The site on this Pseudomonadaceae peptidoglycan endopeptidase posed a mixed chemical problem. A helix bearing serines and a leucine lay beside a loop rich in glycine and proline, and beside strands where aliphatic and charged side chains stood close together. A nanobody binding there would have to cover nonpolar surface while compensating for the water stripped from polar groups. All structures were computed, and each outcome describes how binding was predicted to change, with nothing measured.

Target sequence: MSQLSKYLSAPYRDGARGPLAFDCYGLVIAVRHEVFGLPLLPSLGGVGRARLRANTVAYHDLKTGMNECAPEPGAIAAAFKGDYLEHVGVIVHLDGQLKVLDTNPGGPRIRPVRDFESCYQRVVYYR

Starting nanobody, numbered sequentially along the chain: QVQLVESGGALVQPGGSLRLSCAASGFTSKYTVNRWYRQAPGKEREWVAGIVSIDGYTSYEDSVEGRFTISRDDARNTVYLQMNSLKPEDTAVYYCTKQNIDYSGDYYARYWGQGTQVTVSS

The predicted pose of the binder on its target:
């Protein structure tokens, strides 16, 4: 739990890549790299605010090196509305359960996978 | 519902100290984060400090680290901000927030107080 607390303490800020604030993508790439030891994905600096279309294009470019999977620790949870990437989170373990750690303007959250999935039209996981 | 009341703001001289309080009433989930924000005139509201309920992890904005300390008293449902070595640039209205981060039914479970004025002036 203590490895996740710094991400939970950080406020949301659009375009932020840490360490003191994150947007949704910034949080995902930081947790994957720092907690799970995965390669750091490109920061996509100016993309977060142009959001659905630009995030979708950048995301599709990234996924050519990734594999769709079941929810598992370190996986990206990619949430779509139609063809648009609406939001992202990262799968973690907490209290013996798989949960999605994500952030939005309301702040970071860590919720059961089923609760996260209920908020979006379609969620796909990538490792 | 959760209500938050900040108190403790005052006029102090540079180098002085203050302790702000944020008293909460109402529901508290298993996992919460309390944060302090501040807003100076003509500036955007900025994050100052945060504390995570589970393990007491604390974090600070760079300009206040080493001078400010966030803490909690669970028995009194109150969060504090101890501010030492105050500088004129710390002048702002200070707001506390509380967020229930594991509560699946409420995306907007972040609550704000009305703010307390801190003025650091020679």
């Amino acid at each position: 739990m203590s490895q996740l607390s710094k991400y939970l303490s950080a406020p949301y800020r659009d375009g932020a890549r840490g360490p003191l604030a994150f947007d949704c993508y910034g949080l995902v790439i930081a947790v994957r790299h720092e907690v799970f030891g995965l390669p750091l994905l490109p920061s996509l600096g100016g993309v977060g605010r142009a959001r659905l279309r630009a995030n979708t294009v950048a995301y599709h470019d990234l996924k050519t090196g990734m594999n769709e999977c079941a929810p598992e620790p370190g996986a990206i949870a990619a949430a779509f509305k139609g063809d648009y990437l609406e939001h992202v989170g990262v799968i973690v373990h907490l209290d013996g359960q798989l949960k999605v750690l994500d952030t939005n303007p309301g702040g970071p959250r860590i919720r059961p996978v089923r609760d996260f999935e209920s908020c979006y039209q379609r969620v796909v996981y990538y490792r | 519902q959760v209500q938050l009341v900040e108190s403790g703001g005052a006029l102090v001289q540079p180098g002085g100290s203050l302790r702000l309080s944020c008293a909460a009433s109402g529901f508290t989930s298993k996992y919460t984060v309390n944060r302090w924000y501040r807003q100076a005139p003509g500036k955007e509201r900025e994050w100052v400090a945060g504390i995570v309920s589970i393990d007491g992890y604390t974090s600070y904005e760079d300009s206040v680290e080493g001078r400010f300390t966030i803490s909690r008293d669970d028995a009194r449902n109150t969060v504090y901000l101890q501010m030492n070595s105050l500088k004129p640039e710390d002048t702002a209205v200070y707001y506390c927030t509380k967020q229930n981060i594991d509560y699946s039914g409420d995306y907007y479970a972040r609550y704000w107080g009305q703010g307390t004025q801190v003025t650091v002036s020679s």

## Variant 1: Y57A

The CDR2 substitution Y57A caused a large predicted loss, and the starting design remained the running best. The tyrosine had rested against S5, K6 and S9 of the target's N-terminal helix. With alanine, the nanobody could not be placed reliably, which suggested that a methyl group covered too little of that surface.

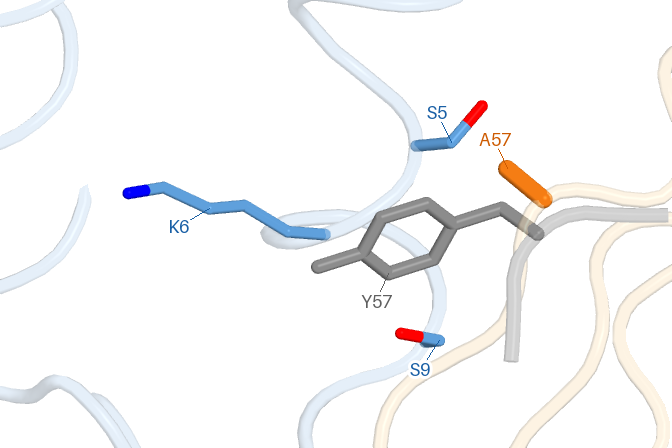
Y57A is shown beside target S5, K6 and S9, with the old side chain gray, the new one orange and target residues blue. Each close-up shows one of several predicted models, with close polar atoms joined by dashes; only those that persist from model to model count as bonds in the text.

## Variant 2: Y31F, D102E and Y107E

Together, Y31F in CDR1 and D102E and Y107E in CDR3 gave a predicted gain and became the running best. Binder Y31 had contacted target L94 and hydrogen-bonded to D95, whereas F31, lacking the hydroxyl, lay against the nonpolar M1 and L8. Binder D102 had only grazed target I110; the longer E102 formed a salt bridge with K99, although it also approached the like charge of D95. Position 107 gave up a marginal contact with target R109. The nonpolar packing and the ion pair were both plausible contributors, but their effects were not separated.

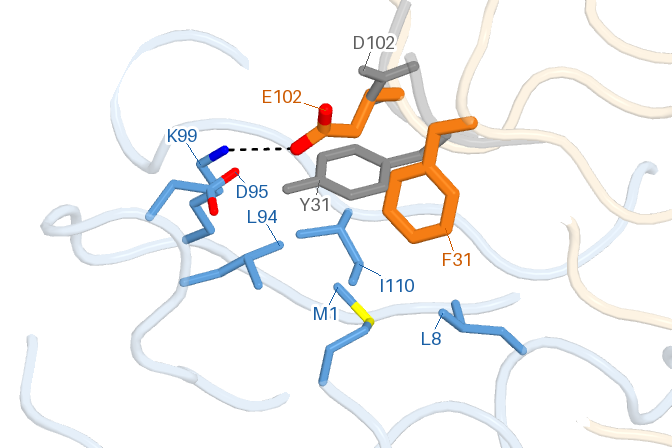
Y31F and D102E are shown with target M1, L8, L94, D95, K99 and I110.

## Variant 3: R35H

R35H in CDR1 left predicted binding essentially unchanged and was not kept. The arginine had hydrogen-bonded to the backbone of target L8 and S9. Histidine retained the bond to S9 and leaned on P11, while binder I101 gained contact with target P108. The added packing may have offset the missing hydrogen bond.

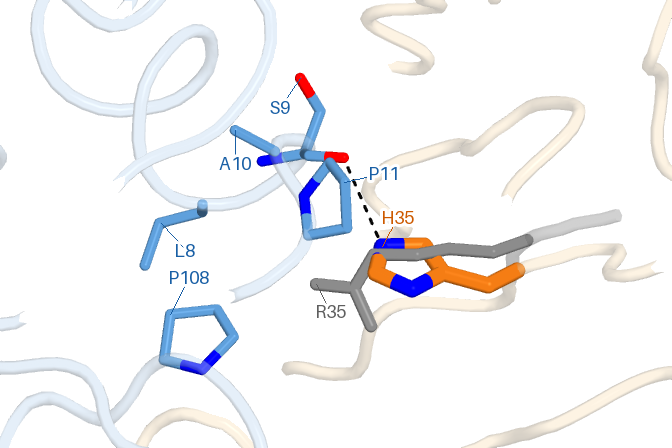
R35H is shown with target L8, S9, A10, P11 and P108.

## Variant 4: V52N, Y57Q and S59Q

Combining V52N, Y57Q and S59Q in CDR2 produced a large predicted loss, and the set was discarded. Binder V52 and Y57 had covered the target helix around S5 and S9, and binder S59 had hydrogen-bonded to S9. No dependable binding geometry emerged with the amides. They probably replaced the valine and aromatic surfaces poorly, though no single substitution could be blamed.

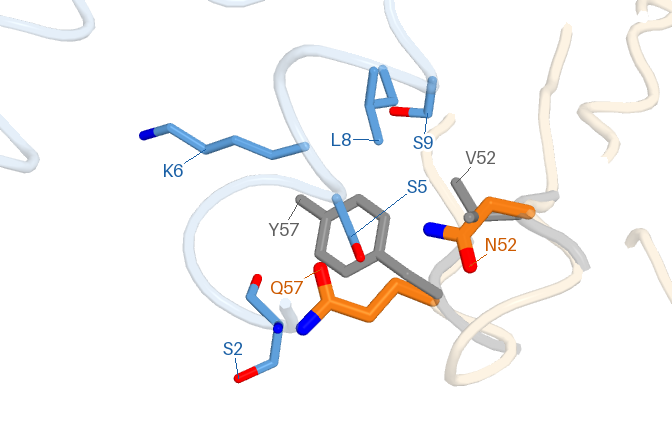
Y57Q and V52N are laid onto the earlier design's pose beside target S2, S5, K6, L8 and S9.

## Variant 5: S59D

S59D led to a predicted loss, so serine was retained. Its hydrogen bond to target S9 gave way to a glancing contact. Farther off, binder E102 lost its salt bridge to target K99, and binder R110 its packing against target G106. A carboxylate cannot donate a hydrogen bond as a hydroxyl can and is costlier to desolvate, either of which may have mattered.

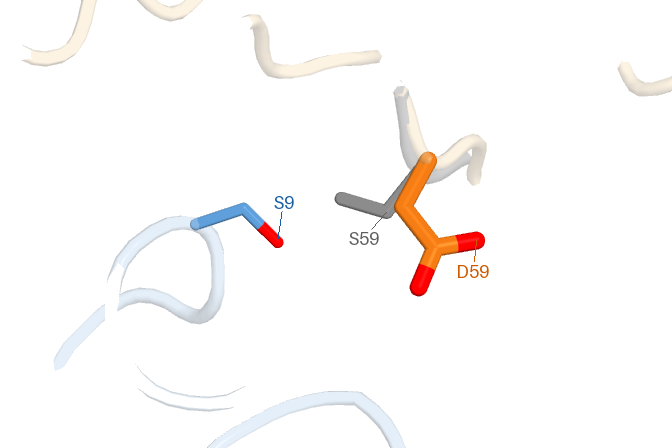
S59D is shown beside target S9.

## Variant 6: N100V

With N100V in CDR3 came a predicted gain, and this variant became the running best. Neither side chain touched the target consistently, but the neighboring residues made new contacts: binder I101 packed against target P108, and the backbones of binder Y103 and G105 hydrogen-bonded to target R109. Valine is β-branched and favors an extended backbone, so it may have held the loop in a shape suited to the target strand.

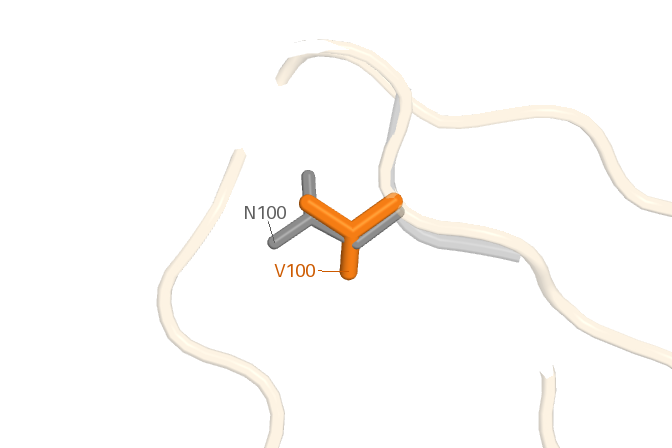
N100V is shown, with no target residue close enough to be drawn.

## Variant 7: D106P

D106P in CDR3 was about neutral for predicted binding and was not carried forward. The aspartate had brushed target R109 and C119, and proline brushed only R109. Binder S104 gained packing against target D115 without evident benefit. This peripheral position appeared to tolerate both a stiffer backbone and removal of its charge.

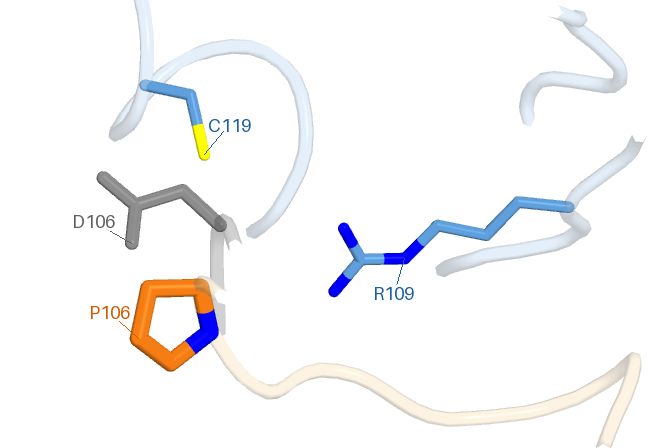
D106P is shown with target R109 and C119.

## Variant 8: T32Y

T32Y in CDR1 yielded neither a clear predicted gain nor a loss, and the running best stood. Neither residue engaged the target steadily. The backbone hydrogen bonds from binder Y103 and G105 to target R109 disappeared, and the contacts did not explain why this carried no apparent cost.

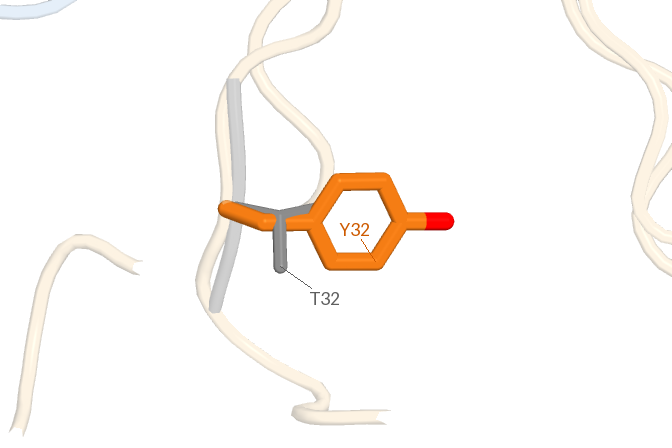
T32Y is shown without target residues, none being near enough to draw.

## Variant 9: V52K

V52K was rejected after a large predicted loss. The valine had sat against target S5 and S9, and with lysine the complex could not be modelled with confidence. A long, charged side chain probably fitted poorly where a compact, nonpolar one had met the helix, particularly with target K6 nearby.

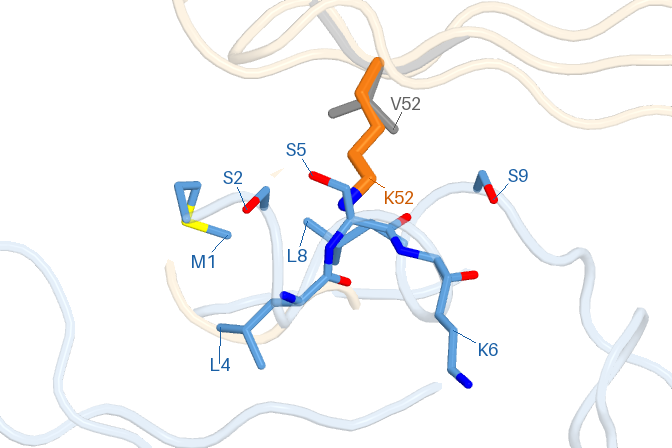
V52K is laid onto the earlier design's pose beside target residues including S5, K6, L8 and S9.

## Variant 10: E102I

E102I resulted in a large predicted loss, and glutamate stayed. It had paired with target K99 and packed against I110, whereas isoleucine only skimmed I110. Binder F31 also lost its contacts with target M1, L8 and I110. Any relief from repulsion by target D95 was apparently outweighed by the missing salt bridge and packing.

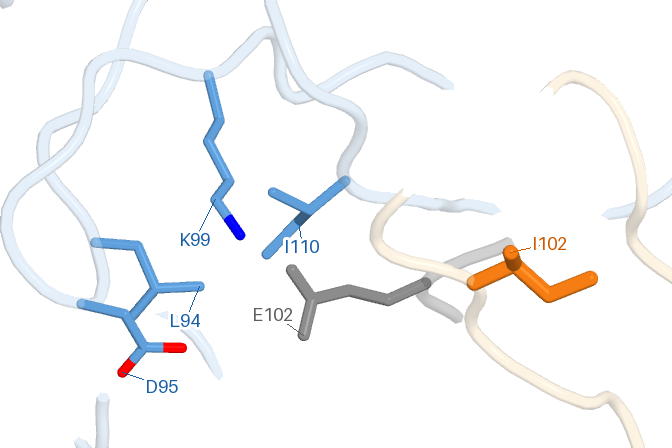
E102I is shown with target L94, D95, K99 and I110.

## Variant 11: G105A

The CDR3 substitution G105A brought a predicted loss and was dropped. The glycine backbone had hydrogen-bonded to target R109, but alanine made no lasting contact. Also lost were the bond from binder Y103 to R109 and the packing of binder I101 and Y108 against target P108 and G106, respectively. The added methyl group may have disfavored a loop conformation open to glycine.

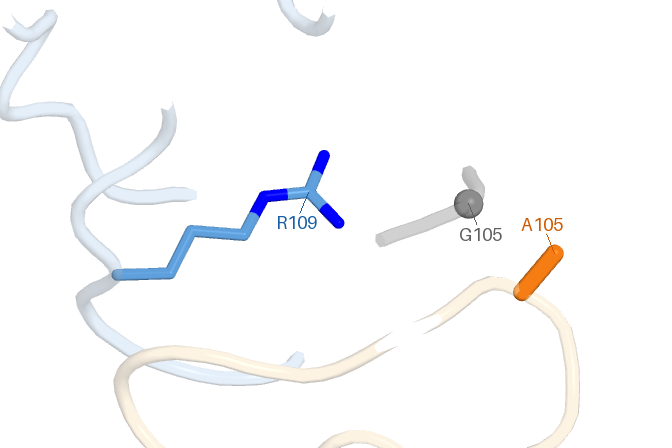
G105A is shown beside target R109.

## Variant 12: F31Y, Y103F and S104D

The reversion F31Y, joined by Y103F and S104D, gave a large predicted loss and was not adopted. Binder F31 had lain against target M1, L8 and I110, while Y31 found no stable partner. Binder Y103 had packed against target R109 and bonded to it through the backbone; F103 merely grazed I110, R111 and P112. The hydrogen bonds from binder S104 to target D115 and from binder G105 to target R109 also vanished. Repulsion between the new aspartate and D115 may have contributed, but the individual effects were unresolved.

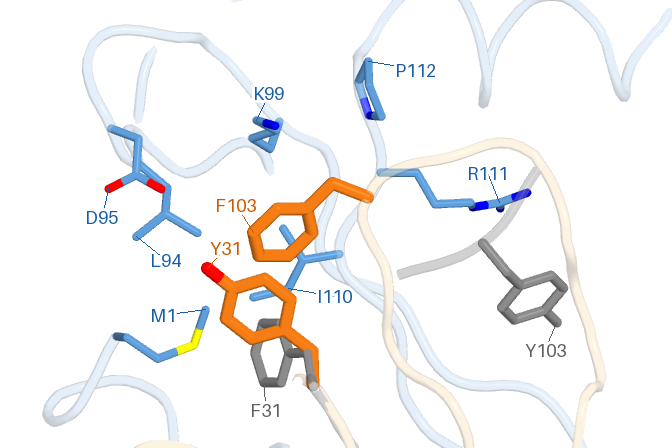
Y103F and F31Y are shown with the old binder laid onto the new pose, beside target M1, L94, D95, K99, I110, R111 and P112.

## Variant 13: Q99Y

For Q99Y in CDR3, the predicted loss was large, and the running best was unchanged. The glutamine had rested on target G107 and hydrogen-bonded to the backbone of P108. Tyrosine left the nanobody without a reliable placement, probably because its rigid ring could not reproduce the amide's close fit against the target main chain.

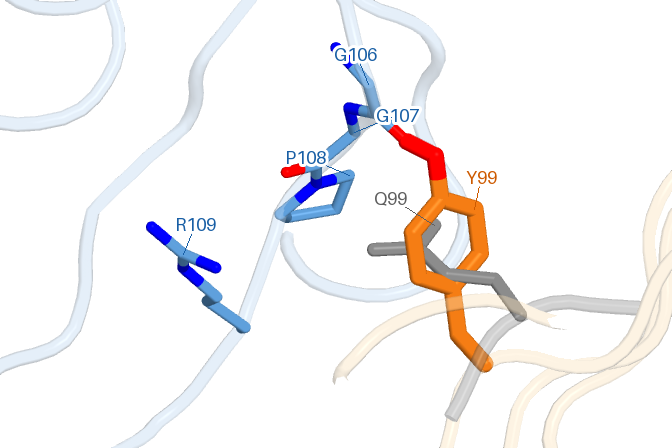
Q99Y is shown with target G106, G107, P108 and R109.

## Variant 14: R35V, D55G and Q99F

R35V, D55G and Q99F together incurred a large predicted loss, and none was kept. Each removed a hydrogen-bonding side chain: binder R35 had bonded to the target backbone at L8 and S9, D55 to target S5, and Q99 to the target backbone at P108. No convincing complex was obtained. The result was consistent with position 99 disfavoring aromatic rings, although the other substitutions may also have contributed.

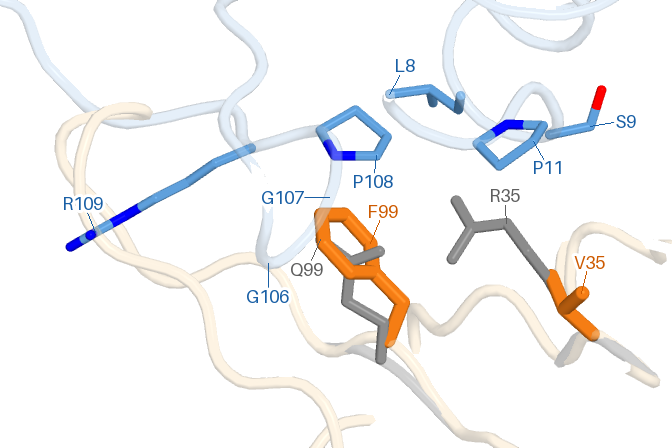
Q99F and R35V are laid onto the earlier design's pose beside target L8, S9, P11 and G106 through R109.

## Variant 15: E102L, A109P and R110E

The CDR3 set E102L, A109P and R110E showed a predicted loss and was set aside. Binder L102 packed against target L94 and I110 but could not form the salt bridge to K99. Binder R110 had bonded to the backbone of target P105 and lain against G106; E110 only brushed G106, as did P109 in place of the uninvolved alanine. Contacts of binder F31, I101 and Y103 with target I110, P108 and R109, respectively, were also lost. Leucine's nonpolar contacts may explain why the loss was smaller than with E102I, but the accompanying substitutions left this uncertain.

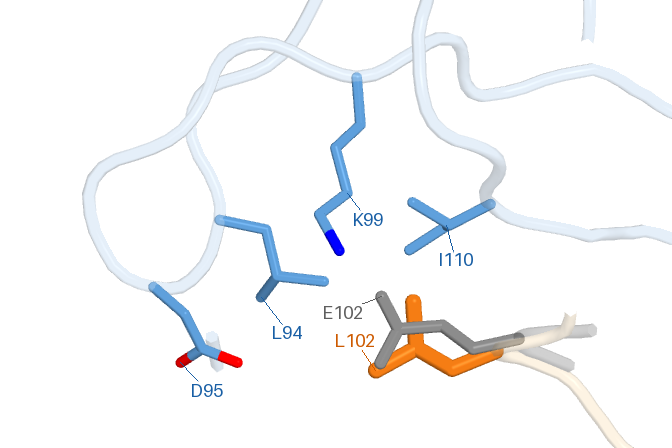
E102L is shown with target L94, D95, K99 and I110.

## The resulting design

The overall best was variant 6, which carried Y31F, N100V, D102E and Y107E. It represented a large predicted gain over the start, and its interface was modelled with moderate confidence.

Final sequence: QVQLVESGGALVQPGGSLRLSCAASGFTSKFTVNRWYRQAPGKEREWVAGIVSIDGYTSYEDSVEGRFTISRDDARNTVYLQMNSLKPEDTAVYYCTKQVIEYSGDEYARYWGQGTQVTVSS

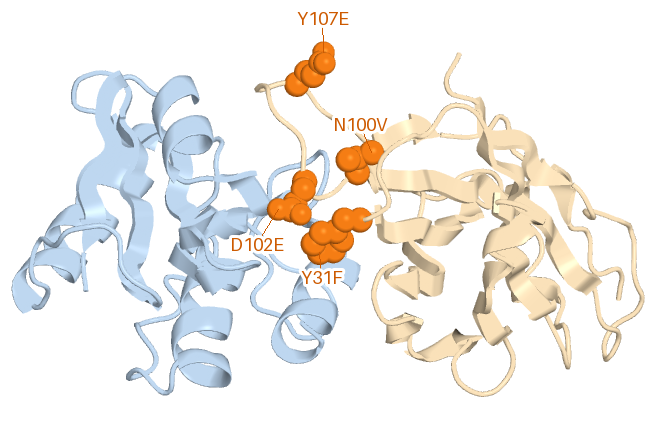
The final complex is shown with the target pale blue, the binder pale orange and the side chains that differ from the start as orange spheres.

Against the target's N-terminal helix, the predictions favored a binder with compact, nonpolar V52, aromatic Y57 and the hydroxyl of S59. Arginine or histidine served at position 35 to bond to the target backbone, and F31 covered nonpolar surface, although it was never tested alone. In CDR3, they favored the amide of Q99 and a glutamate at 102 within reach of target K99. Binder I101, never varied, paired its backbone with that of target I110, while V100 and G105 appeared to support the loop's shape. Positions 32 and 106 tolerated the substitutions tried. The changes to avoid, by these predictions, were truncating Y57, placing lysine at 52 or aspartate at 59, putting an aromatic ring at 99, exchanging E102 for an aliphatic residue, and enlarging G105.